# Designing a nanobody against a Flavobacterium thioredoxin

The target is a thioredoxin family protein from Flavobacterium, possibly one domain of it.

Target sequence: MKSFEQIIHSDKPVLIDFYLPVCAPCEKLATVLDSVKQSLGNRIKVVKVDVERNKALAHAYKVRLVPTVMLFQKGKKLWQQSGMVSSGELLGTILQKSN

Starting nanobody: QVQLQESGGGLVMTGGSLRLSCAVSGRTLSVLSIAWFRQAPGKEREFVSGMFWDNGRTYSADSVKDRFTISRDKTKNTVYLQMNSLKPEDTAVYYCAAYAPPPGSGSGSSMYLIYWGQGTQVTVSS

The two are predicted to dock like this:
Amino acid sequence: MKSFEQIIHSDKPVLIDFYLPVCAPCEKLATVLDSVKQSLGNRIKVVKVDVERNKALAHAYKVRLVPTVMLFQKGKKLWQQSGMVSSGELLGTILQKSN
Amino acid sequence: QVQLQESGGGLVMTGGSLRLSCAVSGRTLSVLSIAWFRQAPGKEREFVSGMFWDNGRTYSADSVKDRFTISRDKTKNTVYLQMNSLKPEDTAVYYCAAYAPPPGSGSGSSMYLIYWGQGTQVTVSS
């Protein structure tokens, strides 16, 4: 399994979904992320992070609200949002922020 | 804003049963989900079982789904975890958690804060 550092240093944009089980907006966001992954295919990576199984990581990135999605590329955080985002907004953000 | 108090932990023999309780107070109308987590020494806290507050739908981790049942008593604002067929690997501090929108957010907020209880120790001996 790749480390988090290896994952975010991808040349491709990487969406990191910080979540918990039994969280209704987390489930809805997962559906949005699936739609975006379907639209962009191999041009992005989507990785889900359970914030309690990964407490040190969540703390390091100051994740206090679920869901929180972050966009990374080449090791840099390009954008984040807590709560819901539409697939259209997310697609637009990926195209605007990444190369 | 949401307070949680666990109780019902203790020492039990392998194969035994315990029922944990989580009393919920404060902004109880804001609670969207209640979940049980556990943490064994030296390990990360892991999800055990949870319930969506609006429709009562439940979900449990695969390791416990046939042995643990989450339930609630809405008149007491209390959530229970019935733990049957206990094994030594179930030994942990068990935490109740509530997911609720941040204070001052409007109804229908799509993000949650996580409120934790103080935990109750469960020890399963051979």

The site centers on the target's Leu20 to Glu27 segment, where a mostly nonpolar loop runs into a helix. It also includes charged Glu52, Arg53 and Lys55, and the loops around Leu65 and Met84. Numbering is sequential along each chain, with no antibody scheme applied.

Every structure and outcome here is computed, and none is measured in a laboratory. Each round mutates the reference, meaning the best design so far, and is compared with it.

## Round 1: Ser33Thr and Tyr99Ser

The binder's Ser33, in CDR1, touches target Val22 and hydrogen-bonds to its backbone. Tyr99, in CDR3, lies against target Leu20, Val22 and Cys23 and hydrogen-bonds to the Pro21 backbone.

As I read the prediction, the pair is a loss for binding. No reliable pose emerges. Serine probably cannot replace the ring's packing, but either mutation could be responsible.

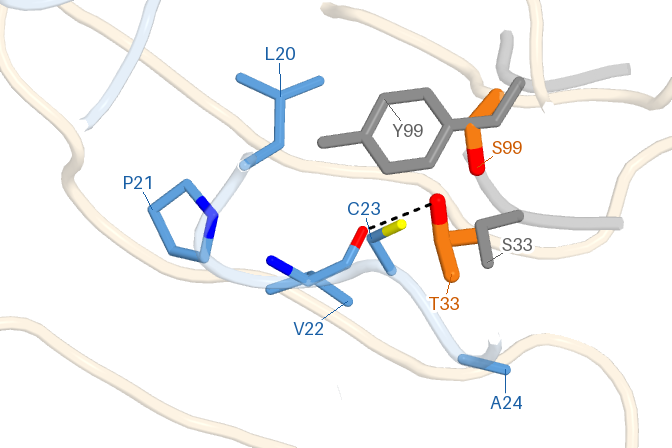
Ser33Thr and Tyr99Ser beside target Leu20 to Ala24, with old side chains gray, new ones orange and target residues blue. Dashes in these pictures mark polar contacts in a single prediction; the text counts only contacts that most of the models share.

## Round 2: Tyr99Arg

This time only the binder's Tyr99, with its packing and hydrogen bond on the Leu20 loop, is replaced.

Taken on its own, Tyr99Arg appears to disfavor predicted binding. The binder has no dependable placement. A flexible, charged side chain likely suits this nonpolar loop poorly.

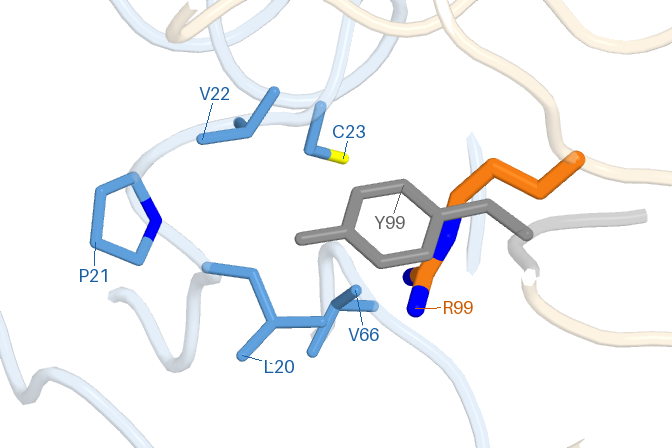
Tyr99Arg with target Leu20 to Cys23 and Val66.

## Round 3: Tyr99Val and Ser110Leu

Binder Tyr99 again gives up its ring. Ser110, also in CDR3, touches target Met84 and hydrogen-bonds to its backbone.

Predicted binding strength for this variant seems lower than for the reference, and the pose is uncertain. Both replacements remove a hydroxyl, and valine has little reach, but their effects cannot be separated.

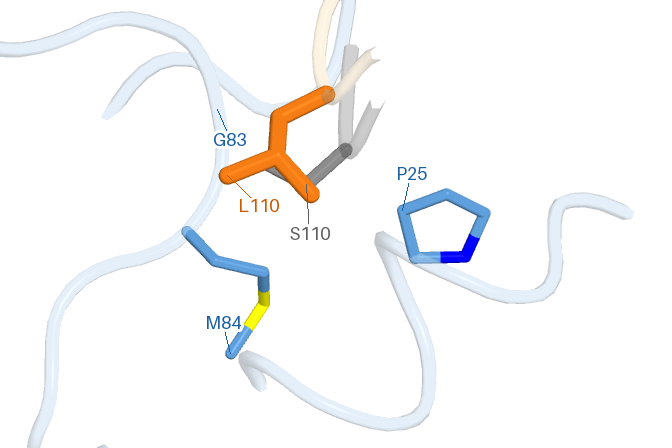
Ser110Leu with target Pro25, Gly83 and Met84.

## Round 4: Phe52Tyr

The binder's Phe52, in CDR2, rests against target Val22, Cys23, Ala24 and Glu27.

The way I see it, Phe52Tyr is a large predicted gain for binding, and it becomes the reference. Tyr52 drops the Cys23 contact, keeps the others and hydrogen-bonds to Glu27. Tyrosine plausibly fits because its ring covers nonpolar surface while its hydroxyl meets the neighboring carboxylate.

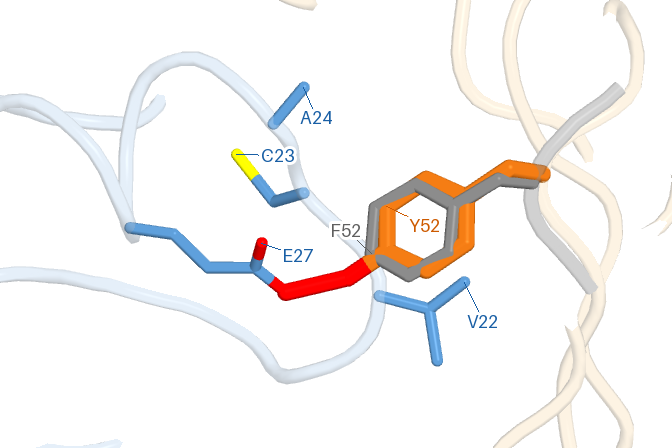
Phe52Tyr with target Val22, Cys23, Ala24 and Glu27.

## Round 5: Tyr52Ile

Binder Tyr52 now contacts target Val22 and Ala24 and hydrogen-bonds to Glu27.

By itself, Tyr52Ile appears to strongly disfavor predicted binding. No convincing pose remains. Isoleucine is nonpolar, but presumably lacks both the flat surface and the hydrogen-bond donor this position uses.

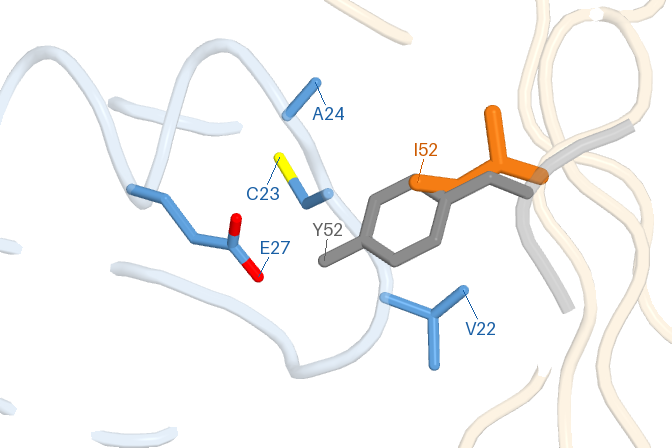
Tyr52Ile with target Val22, Cys23, Ala24 and Glu27.

## Round 6: Tyr52Asn

The same binder tyrosine, spanning target Val22 to Glu27, becomes a small amide.

Computed binding strength seems far lower than for the reference, with no settled pose. Asparagine can donate hydrogen bonds, but is probably too short to cover Val22 and also reach Glu27.

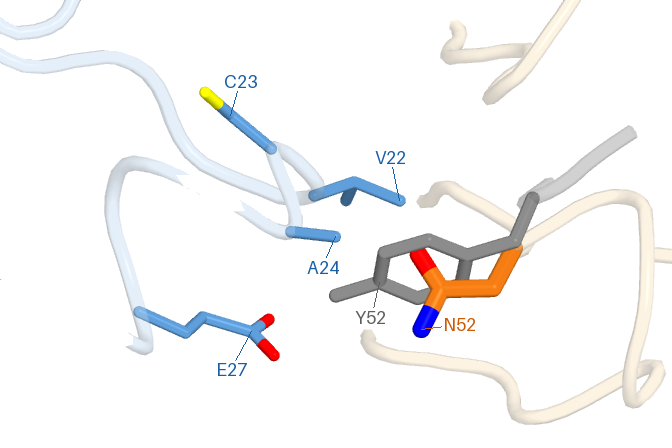
Tyr52Asn with target Val22, Cys23, Ala24 and Glu27.

## Round 7: Tyr99Phe

Binder Tyr99 packs against the Leu20 loop and hydrogen-bonds to target Pro21. This mutation removes only its hydroxyl.

To my eye, Tyr99Phe is a large predicted loss for binding. The binder cannot be placed reliably. Since the ring survives, the hydroxyl's bond to the Pro21 backbone looks important.

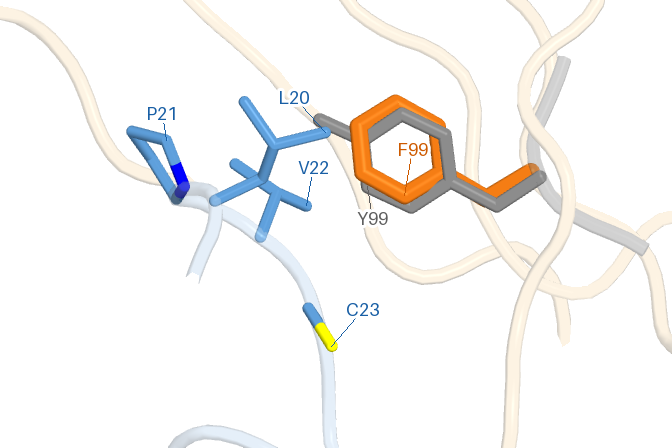
Tyr99Phe with target Leu20 to Cys23.

## Round 8: Gly50Pro

The binder's Gly50, in CDR2, only grazes target Val22.

Taken alone, Gly50Pro appears to weigh heavily against predicted binding. The pose is unresolved. Proline adds bulk and restricts the backbone, so it may crowd Val22 or distort the binder's strand.

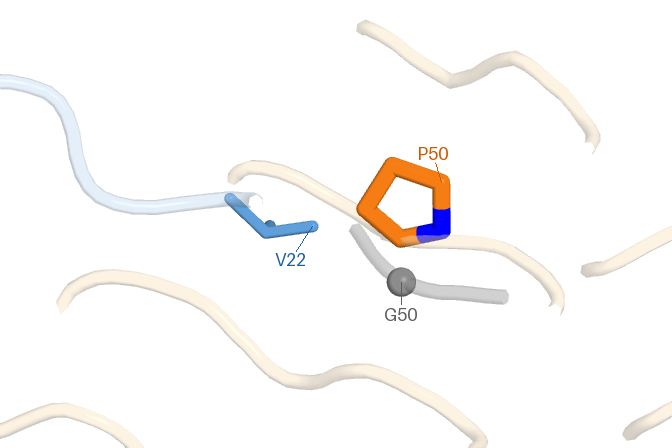
Gly50Pro with target Val22.

## Round 9: Ser33Trp

Binder Ser33 sits against target Val22 and hydrogen-bonds to its backbone.

Modelled binding strength for Ser33Trp seems far below that of the reference. No trustworthy pose is found. Tryptophan is probably too large for a spot where serine reaches the target's main chain.

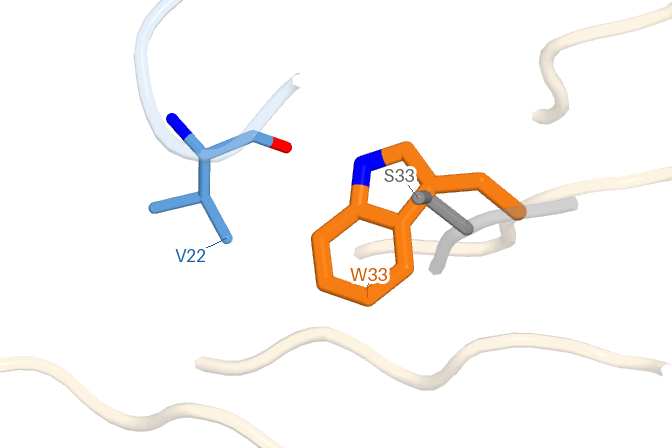
Ser33Trp with target Val22.

## Round 10: Gly50Arg

Binder Gly50, in marginal contact with target Val22, now gains a long, charged side chain.

As I see it, Gly50Arg is a large loss for predicted binding, again without a clear pose. Two very different replacements fare alike, suggesting that glycine leaves room that Val22 needs.

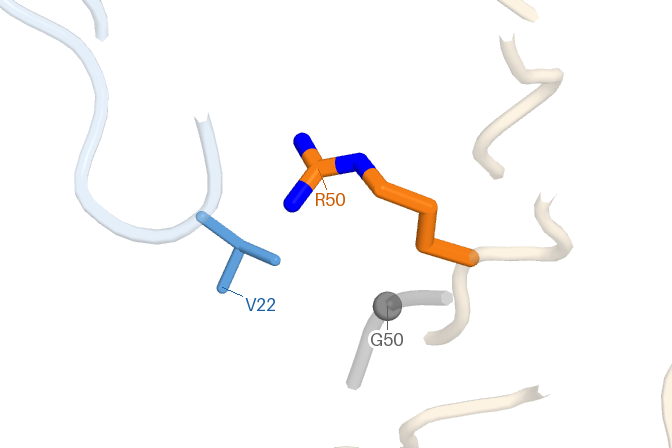
Gly50Arg with target Val22.

## Round 11: Met111Arg and Ile114Val

In the binder's CDR3, Met111 lies against target Leu65 and Ser82, while Ile114 touches Leu20.

Taken together, these mutations appear to favor predicted binding, and both enter the reference. Arg111 keeps methionine's partners, while Val114 only brushes Leu20. Elsewhere, binder Arg45 no longer sits close to the similarly charged target Lys55. Arginine's long stem may preserve the packing, and reduced repulsion may help, but neither mutation can be credited alone.

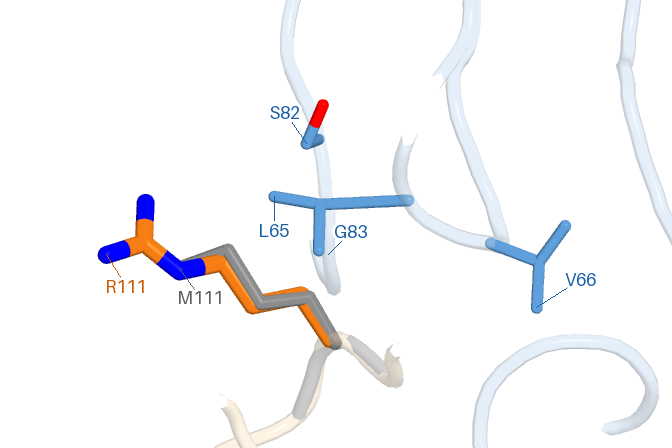
Met111Arg with target Leu65, Val66, Ser82 and Gly83.

## Round 12: Ser110Val

Binder Ser110 contacts target Met84 and hydrogen-bonds to its backbone.

Predicted binding strength for Ser110Val seems far lower than for the reference. Val110 touches Gly83 and Met84 without the hydrogen bond. Binder Tyr52 gains packing and a hydrogen bond with target Cys23, but binder Ser33 loses its packing on Val22, and Arg45 approaches Lys55 again. Valine's branching next to the backbone may shift CDR3 and unsettle the wider interface.

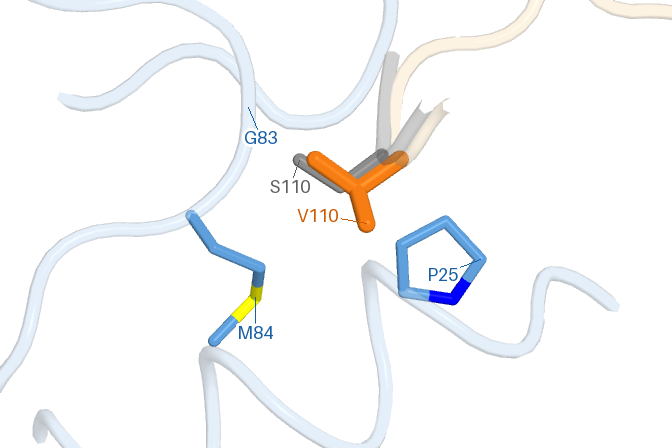
Ser110Val with target Pro25, Gly83 and Met84.

## Round 13: Tyr52Phe

Binder Tyr52, lying on target Val22 and Ala24 and bonded to Glu27, returns to its original phenylalanine.

On my reading, Tyr52Phe is a large predicted loss for binding. The binder adopts a different pose, with Phe52 against target Ser39, Leu40 and Leu91. Together with round 4, this suggests that the bond to Glu27 helps hold the binder at its site.

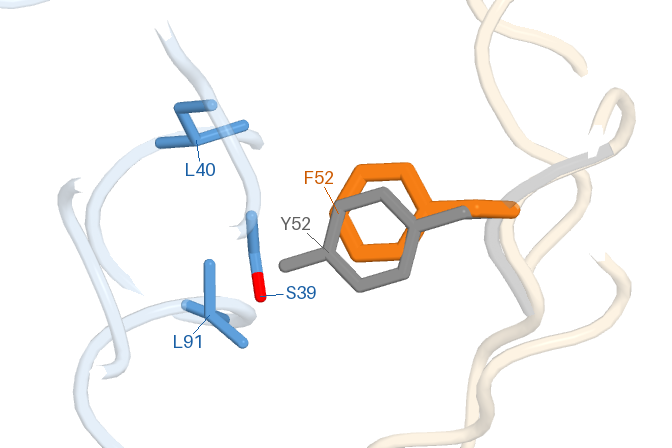
Tyr52Phe with target Ser39, Leu40 and Leu91, the old binder superimposed on the new pose.

## Round 14: Tyr99Asn

Binder Tyr99 covers target Leu20, Val22 and Cys23 and hydrogen-bonds to Pro21.

On its own, Tyr99Asn appears to strongly disfavor predicted binding. No credible pose results. Neither a short polar group nor the bare ring of round 7 suffices, so this position seems to need ring and hydroxyl together.

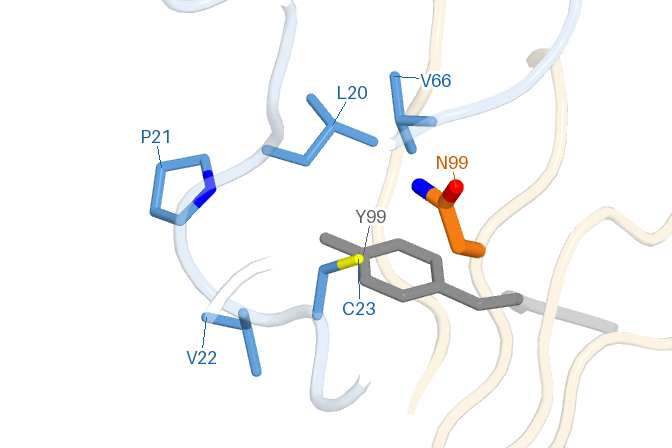
Tyr99Asn with target Leu20 to Cys23 and Val66.

## Round 15: Leu32Ala

The binder's Leu32, in CDR1, makes no consistent contact with the target.

Computed binding strength for Leu32Ala seems higher than for the reference, so it is carried forward. Ala32 makes no consistent contact either, leaving the gain unexplained by the contacts. An indirect effect on neighboring Ser33 is possible.

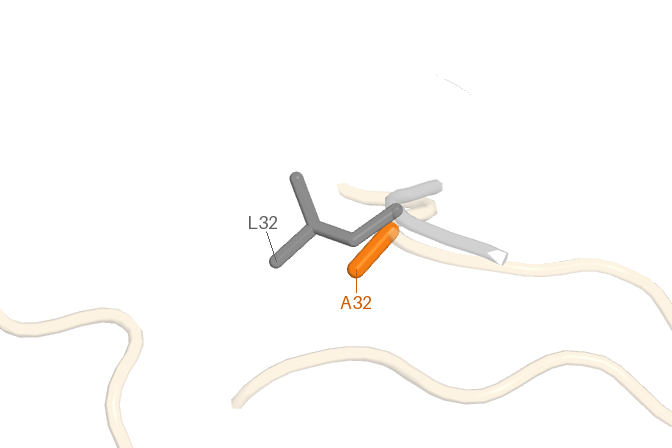
Leu32Ala, with no target residue near enough to be drawn.

## Round 16: Ser110Tyr

In the current reference, binder Ser110 touches target Met84 but no longer hydrogen-bonds to it.

The way I see it, Ser110Tyr is a non-event for predicted binding, and serine stays. Tyr110 also rests on Met84. Size alone therefore seems not to explain round 12. Branching may, although the reference has changed since then.

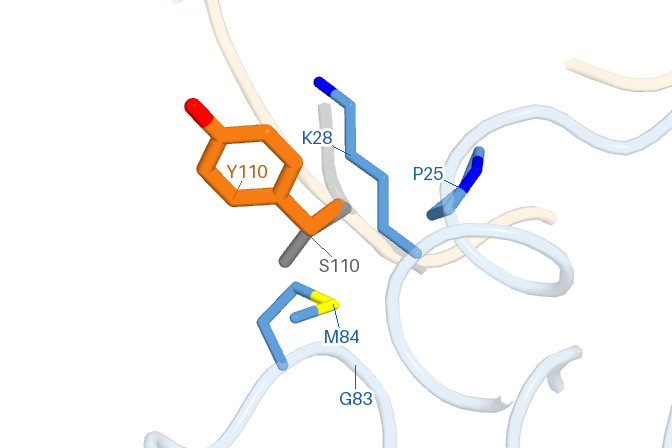
Ser110Tyr with target Pro25, Lys28, Gly83 and Met84.

## Round 17: Tyr59Val

The binder's Tyr59, in CDR2, leans on target Val22.

Taken on its own, Tyr59Val appears neutral for predicted binding, and the reference stands. Val59 hardly reaches Val22, while binder Tyr52 gains packing on target Cys23 and loses it on Glu27. The ring at position 59 seems dispensable, perhaps because other binder residues already surround Val22.

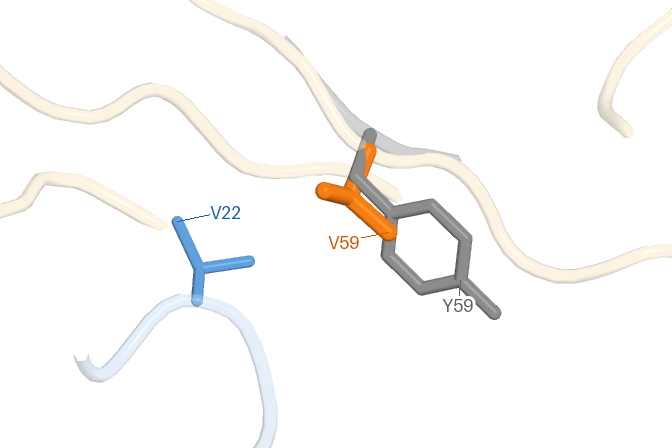
Tyr59Val with target Val22.

## The final design

The best design comes from round 15 and carries Leu32Ala, Phe52Tyr, Met111Arg and Ile114Val. Its interface is confidently modelled, and its predicted binding is far better than that of the starting nanobody.

Final sequence: QVQLQESGGGLVMTGGSLRLSCAVSGRTLSVASIAWFRQAPGKEREFVSGMYWDNGRTYSADSVKDRFTISRDKTKNTVYLQMNSLKPEDTAVYYCAAYAPPPGSGSGSSRYLVYWGQGTQVTVSS

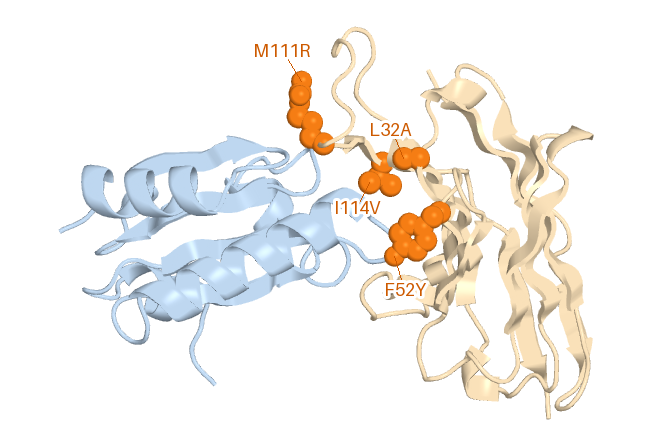
The whole final complex, with the target pale blue, the binder pale orange and side chains that differ from the start as orange spheres.

## What this target wants

The predictions favor tyrosines at binder positions 52 and 99, each pairing ring packing with a hydrogen bond, to target Glu27 and the Pro21 backbone respectively. Near target Val22, they favor keeping Ser33 and Gly50 small. They also favor Ala32, and Arg111 with Val114 as a pair.

Other modelled contacts persist but are never tested by mutation. Binder Arg45 and Glu46 form salt bridges with target Glu52 and Arg53, binder Phe37 and Phe47 pack on the Leu20 loop, and binder Tyr112 makes a backbone hydrogen bond with target Val66.

The predictions tolerate valine at binder position 59 and tyrosine at 110. They argue against valine at 110, added bulk at 33 or 50, and removing the ring or hydroxyl at 52 or 99.